# Designing an antibody Fv against toxin HigB-1

The target is toxin HigB-1 from Pseudomonadota.

Target sequence (residues named without a prefix): MAIQSFSCPDTEELFTTGKNARFANIRDVAIRKLTQLDAAPTVVFMKMPPGNDLKFYDGAWHVRIKQQWRLIFKWGDAGPYDVRIDDPH

Starting Fv (heavy chain H: and light chain L:, each numbered sequentially): VH: EVQLVESGGGLVQPGRSLRLSCAASGFTFSKSFMHWVRQVPGKGLEWVSGIDSDGGGTGYVKSVKGRFTISRDNAKNSLYLQMNSLRAEDTALYYCVKGRDDDDNPISLDSWGQGTLVTVSS VL: DIQMTQSPSTLSASVGDRVTITCRASQSINDNVAWYQQKPGKAPKFLIYKASILERGTPSRFSGSGDGTEFSLTISSLQPDDFATYYCLEEDSLPFTFGQGTKVEIK

Every structure and binding effect described here is computed, and none has been measured.

## The heavy-chain loops and their light-chain neighbours

Design 1 is H:D101->Y/L:N30->L/L:L94->I. In the starting Fv, H:D101 forms a salt bridge with K47, L:N30 rests on R64 and hydrogen-bonds to the I65 backbone, and L:L94 lies against F45 and M48. Do these mutations weaken predicted binding?

Prediction: Yes, they do. The tyrosine engages K47 and M48 and the isoleucine adds P49, but L:L30 touches only K66. Lost polar links to K47, G51 and I65 may outweigh the gains. The starting Fv remains the template, the best design so far, on which the next is built.

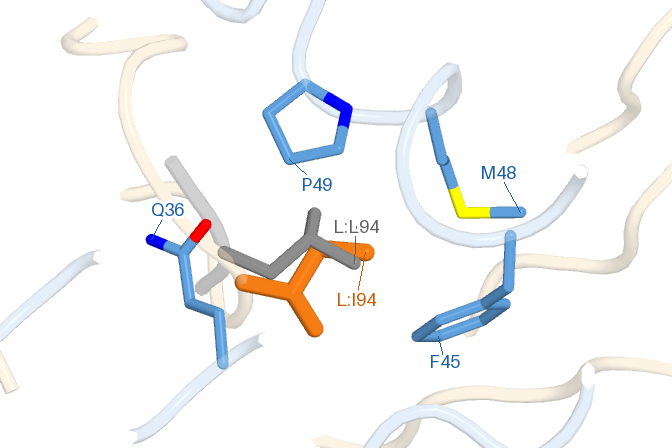
L:L94->I beside Q36, F45, M48 and P49, with the old side chain gray, the new one orange and target residues blue. The close-ups each come from a single predicted structure, whose polar contacts are dashed; the text goes by what most predictions agree on, which may be fewer bonds.

Design 2 is H:T58->A/H:R100->T. H:T58 grazes P41 and F45, while H:R100 has no stable target contact. True or false: compared with the template, this pair changes predicted binding very little.

Prediction: False; binding improves, and this becomes the template. The contacts are essentially unchanged and do not explain the gain.

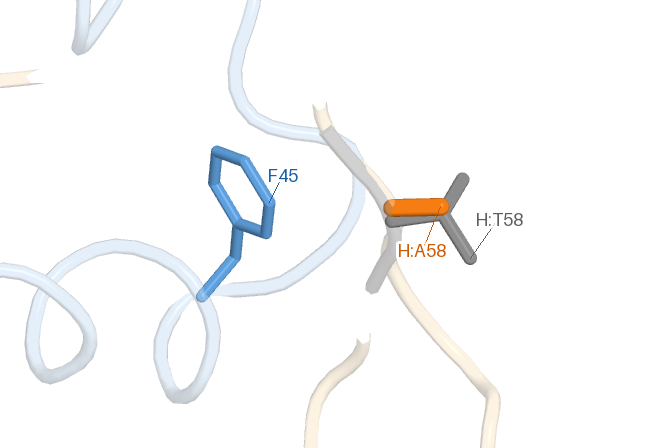
H:T58->A beside F45.

Design 3 is L:D92->Y/L:F96->Y. L:D92 forms salt bridges with R32 and K33, and L:F96 sits against P49 and P50. Is predicted binding preserved, improved, or reduced?

Prediction: Greatly reduced. No reliable binding pose emerges. Removing an acid from between two basic residues is a plausible cause, although L:Y96 could contribute.

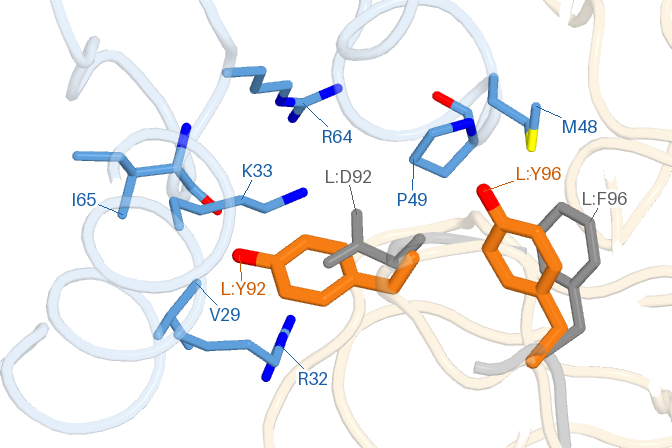
L:D92->Y/L:F96->Y overlaid on the template pose, near R32, K33, M48 and P49.

Design 4 is H:G50->Y/L:D92->E. H:G50 just reaches M48, and L:D92 pairs with R32 and K33. Does this combination weaken predicted binding?

Prediction: Yes, severely. The Fv cannot be placed with confidence. Glutamate keeps the charge, so either its extra length or the tyrosine's bulk may be responsible.

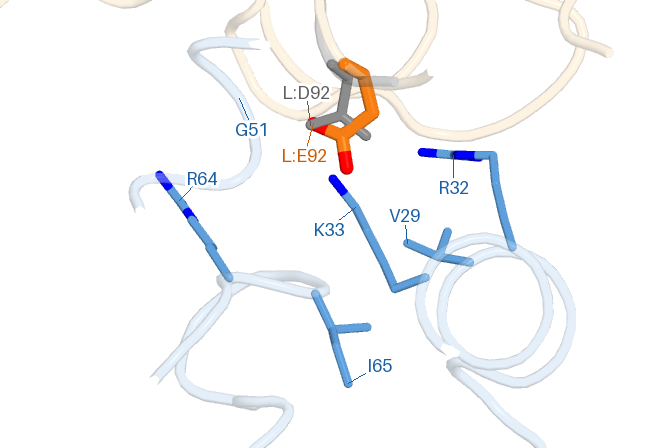
L:D92->E overlaid on the template pose, near R32, K33 and G51.

Design 5 is H:D52->E, in CDR-H2, where the aspartate hydrogen-bonds to T42. True or false: this mutation changes predicted binding very little.

Prediction: False; binding improves, and the mutation joins the template. Glutamate keeps the T42 bond, settles against V44 and F45, and hydrogen-bonds to the F45 backbone. Its extra methylene probably supplies the reach to this target helix.

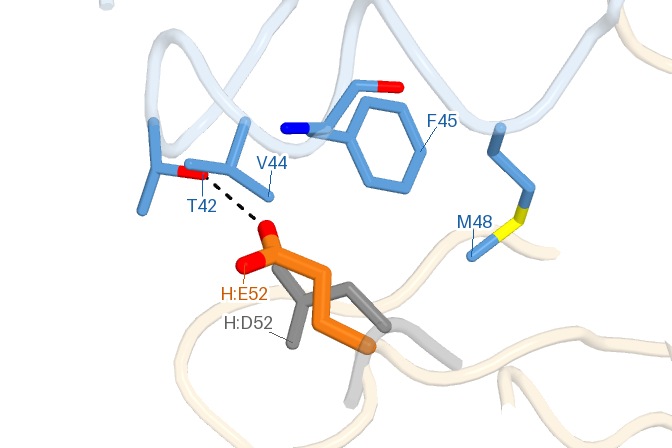
H:D52->E beside T42, V44, F45 and M48.

## Around the CDR1 loops and CDR-H2

Design 6 is H:K31->F/L:N30->Y/L:S93->E. H:K31 has no lasting target contact, L:N30 meets R64 and I65, and L:S93 hydrogen-bonds to R32. Is predicted binding preserved, improved, or reduced?

Prediction: Sharply reduced, with no dependable pose. An acid near R32 might seem attractive, but any benefit is hidden here, and this design cannot separate the three effects.

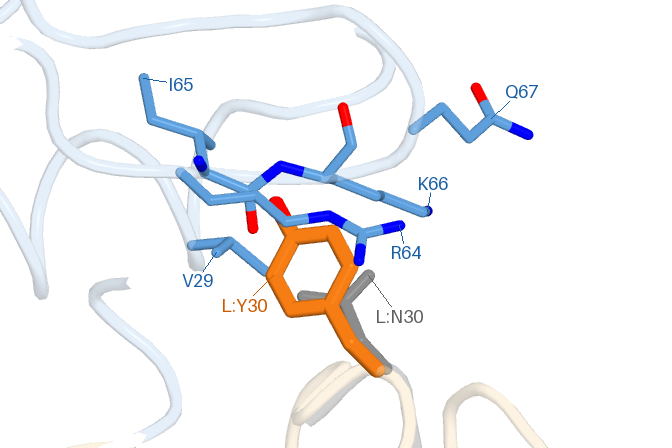
L:N30->Y overlaid on the template pose, near R64, I65 and K66.

Design 7 is H:K31->Y alone, replacing a CDR-H1 lysine that has no regular partner on the target. Does it weaken predicted binding?

Prediction: Yes, greatly. The pose becomes uncertain, which direct contacts do not explain. Both aromatic replacements here accompany large losses, perhaps through an effect on loop shape.

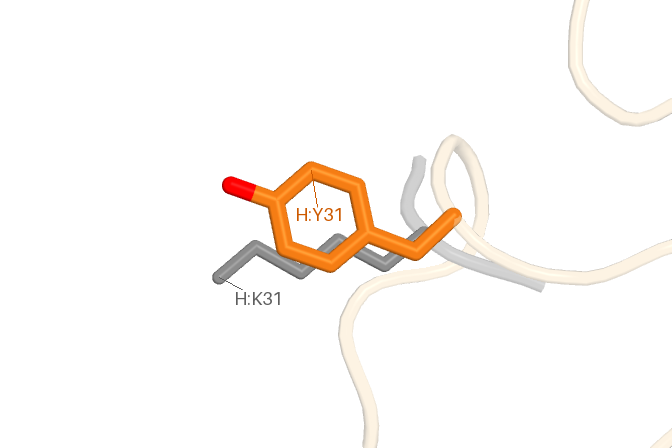
H:K31->Y, with no target residue close enough to draw.

Design 8 is H:G59->D, at a CDR-H2 glycine that brushes F45. True or false: this mutation changes predicted binding very little.

Prediction: False; binding deteriorates markedly. The aspartate finds no steady partner and the pose shifts. H:E52 loses its packing against V44 and F45, and H:D103 its salt bridge with K47. A charged side chain may fit poorly beside this hydrophobic patch.

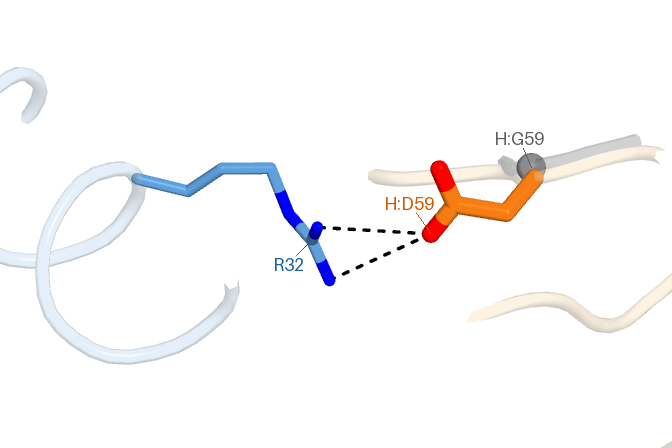
H:G59->D with R32, the template binder overlaid on the new pose.

Design 9 is H:E52->D/H:A58->T/L:E91->Y, which restores two starting residues. H:E52 contacts T42, V44 and F45, and H:A58 skims P41 and F45. L:E91 rests on P50 and shares a backbone hydrogen bond with G51. Is predicted binding preserved, improved, or reduced?

Prediction: Much reduced. L:Y91 keeps both of the glutamate's contacts, whereas H:D52 now only grazes the target. Shortening that acid probably contributes, in line with design 5, but the other mutations may also matter.

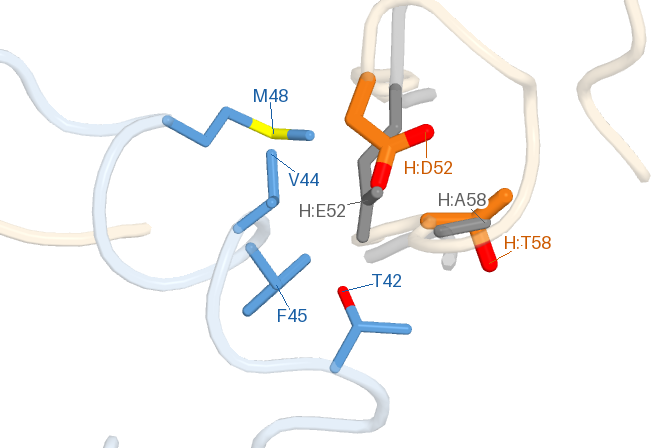
H:E52->D/H:A58->T beside T42, V44, F45 and M48.

Design 10 is H:G59->Q/H:P106->S. H:G59 lies at the edge of F45, and H:P106 presses against P50. Does this pair weaken predicted binding?

Prediction: Yes, substantially, and no convincing pose is found. As in design 8, H:59 may need glycine's small size or flexibility. Removing the proline could also loosen CDR-H3.

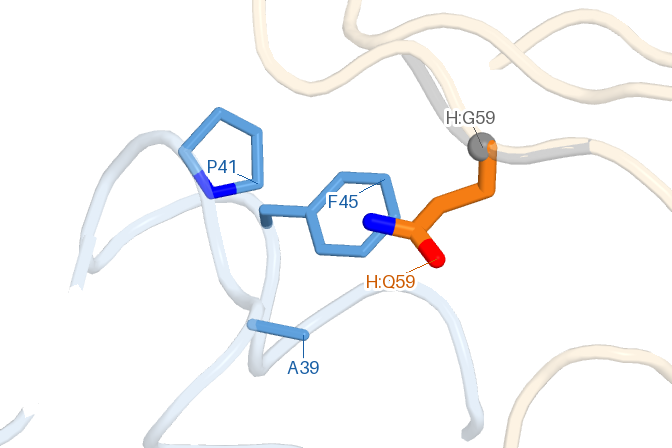
H:G59->Q overlaid on the template pose, near A39, P41 and F45.

## The basic patch and the surface around F45

Design 11 is L:N30->Y alone. The asparagine lies against R64 and hydrogen-bonds to the backbone of I65, in a target strand. True or false: this mutation changes predicted binding very little.

Prediction: False; binding deteriorates badly. The tyrosine meets V29 instead, the pose moves, and H:F33 and H:H35 lose their hold on M48. A compact amide seems to suit the strand's backbone in a way the ring cannot.

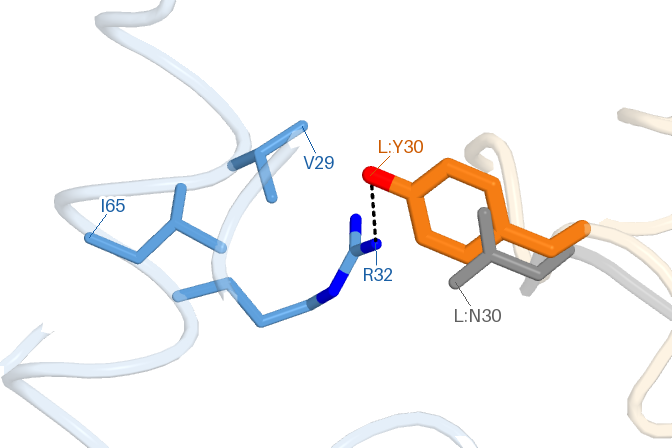
L:N30->Y with V29, R32 and I65, the template binder overlaid on the new pose.

Design 12 is H:G56->S/H:G57->K/L:D92->Y. Both glycines lightly touch T42, H:G57 also skims P41 and F45, and L:D92 bridges R32 and K33. Is predicted binding preserved, improved, or reduced?

Prediction: Heavily reduced, leaving no trustworthy pose. Losing the salt bridges is again a likely factor, though the glycine replacements could be costly too.

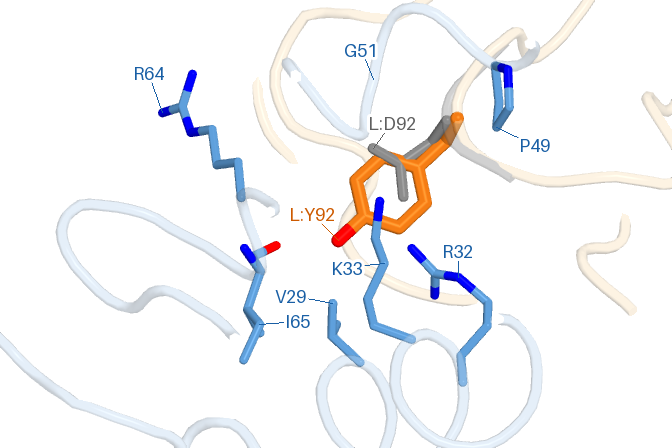
L:D92->Y overlaid on the template pose, near V29, R32 and K33.

Design 13 is L:L94->Y. In the template, this CDR-L3 leucine nestles against F45, M48 and P49. Does the mutation weaken predicted binding?

Prediction: Yes, by a wide margin. The complex has no well-defined arrangement. A rigid ring with a polar tip is probably too large for this nonpolar site.

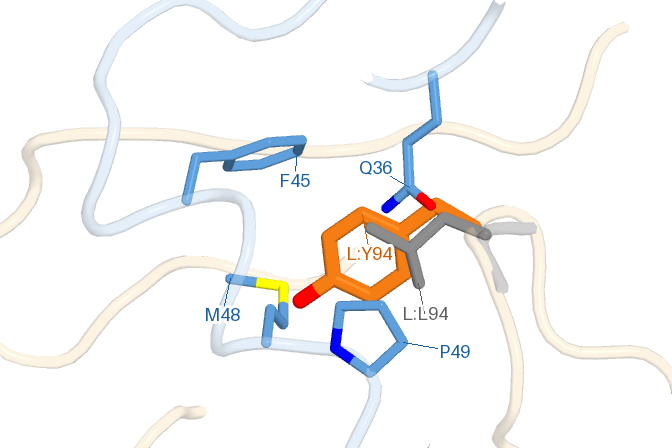
L:L94->Y overlaid on the template pose, near Q36, F45, M48 and P49.

Design 14 is H:E52->W/H:G57->W. H:E52 hydrogen-bonds to T42 and the F45 backbone, while H:G57 makes only glancing contact nearby. True or false: this pair changes predicted binding very little.

Prediction: False; binding deteriorates steeply. H:W52 covers V44, F45, K47 and M48, and H:W57 meets F45. However, the glutamate's hydrogen bonds vanish and L:L94 loses F45. The added bulk appears to displace useful contacts.

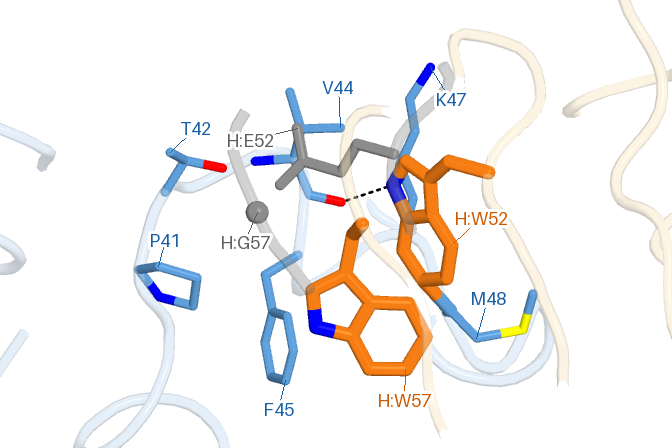
H:E52->W/H:G57->W beside T42, V44, F45, K47 and M48.

## The loops facing K47, P50 and R64

Design 15 is H:D54->E/L:N32->S/L:E91->L. H:D54 has no stable target contact, L:N32 leans on G51, and L:E91 contacts P50 and the G51 backbone. Is predicted binding preserved, improved, or reduced?

Prediction: Improved, and all three mutations enter the template. L:L91 keeps the P50 contact and G51 backbone bond, while L:S32 scarcely reaches G51. H:D102 gains a backbone hydrogen bond to K47 as H:D103 loses its salt bridge there, and H:P106 leaves P50. L:K50 also no longer sits close to the like-charged R64. Less repulsion and a nonpolar neighbour for P50 may help, but no single mutation can take the credit.

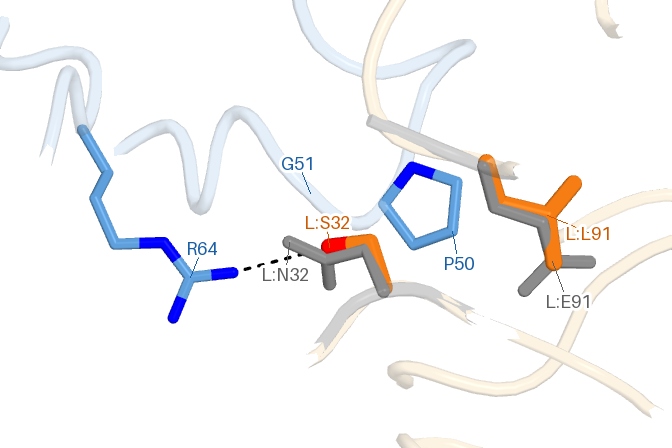
L:E91->L/L:N32->S beside P50, G51 and R64.

Design 16 is H:D103->E/L:N30->Y/L:L94->W. H:D103 now only brushes K47, L:N30 engages R64 and I65, and L:L94 contacts F45 and M48. Do these mutations weaken predicted binding?

Prediction: Yes, drastically, with no credible pose. L:N30->Y is damaging alone, and tryptophan probably crowds L:94 as tyrosine seems to.

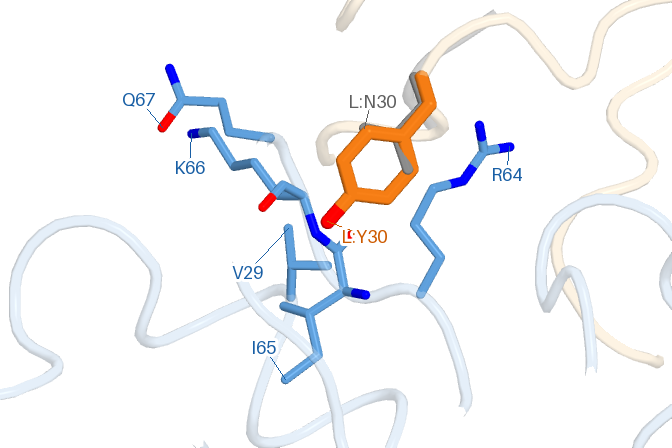
L:N30->Y overlaid on the template pose, near V29, R64, I65 and K66.

Design 17 is H:G50->I/H:A58->V/L:N30->L. H:G50 grazes M48, H:A58 skims P41 and F45, and L:N30 contacts R64 and I65. True or false: this set changes predicted binding very little.

Prediction: False; binding deteriorates greatly, and the pose is unresolved. Leucine's side chain cannot hydrogen-bond to I65, and the branched heavy-chain residues may crowd their surroundings.

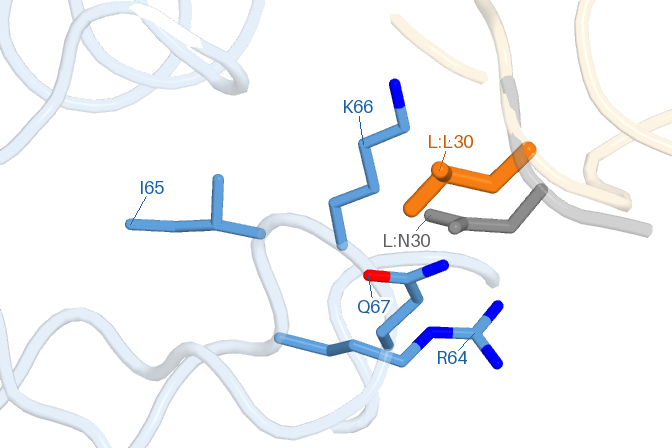
L:N30->L beside R64, I65, K66 and Q67.

Design 18 is H:D101->N. This aspartate pairs with K47 in the starting Fv but has no steady target contact in the template. Is predicted binding preserved, improved, or reduced?

Prediction: Preserved, and the template stays as it is. Asparagine also finds no partner, suggesting that the charge is dispensable in this setting.

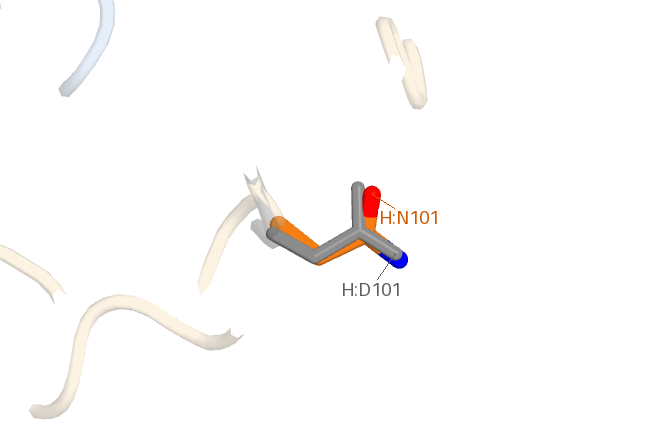
H:D101->N, with no target residue close enough to draw.

## What HigB-1 wants from a binder

The best overall is design 15, predicted to bind far better than the starting Fv. It carries H:D52->E/H:D54->E/H:T58->A/H:R100->T/L:N32->S/L:E91->L.

Final sequence: VH: EVQLVESGGGLVQPGRSLRLSCAASGFTFSKSFMHWVRQVPGKGLEWVSGIESEGGGAGYVKSVKGRFTISRDNAKNSLYLQMNSLRAEDTALYYCVKGTDDDDNPISLDSWGQGTLVTVSS VL: DIQMTQSPSTLSASVGDRVTITCRASQSINDSVAWYQQKPGKAPKFLIYKASILERGTPSRFSGSGDGTEFSLTISSLQPDDFATYYCLELDSLPFTFGQGTKVEIK

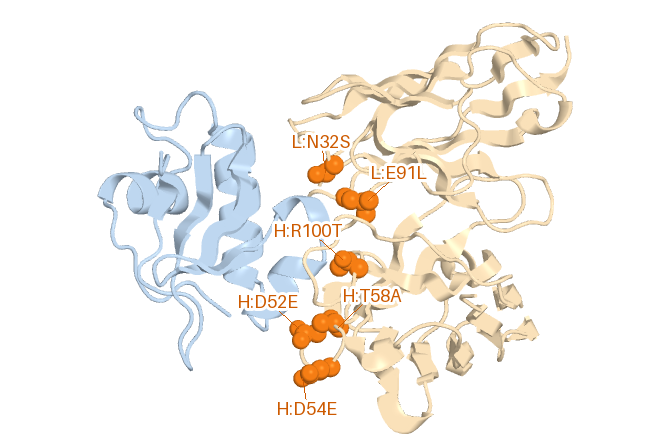
The final complex, with the target pale blue, the binder pale orange and side chains that differ from the start as orange spheres.

The predictions favor closely fitting, largely nonpolar contacts along the target's V44 to P50 stretch. H:F33 and H:H35 meet M48, L:L94 meets F45 and M48, L:F96 meets P49, and L:L91 meets P50. At the edge of this patch, they favor glutamate at H:52, long enough to bond to T42 while lying against V44. This is the only gain traced to a single mutation.

Against the target's basic residues, they favor short acidic or polar side chains: L:D92 for R32 and K33, L:S93 for R32, L:D31 for R64, and L:N30 for the I65 backbone. Every replacement of L:D92 accompanies a large predicted loss, although none is tested alone.

The predictions argue against aromatics at L:30, L:94 and H:31, and against replacing H:G59. Less directly, they discourage bulk at H:50, H:52 and H:57. Positions with little or no target contact also deserve care, since mutations there move predicted binding in both directions.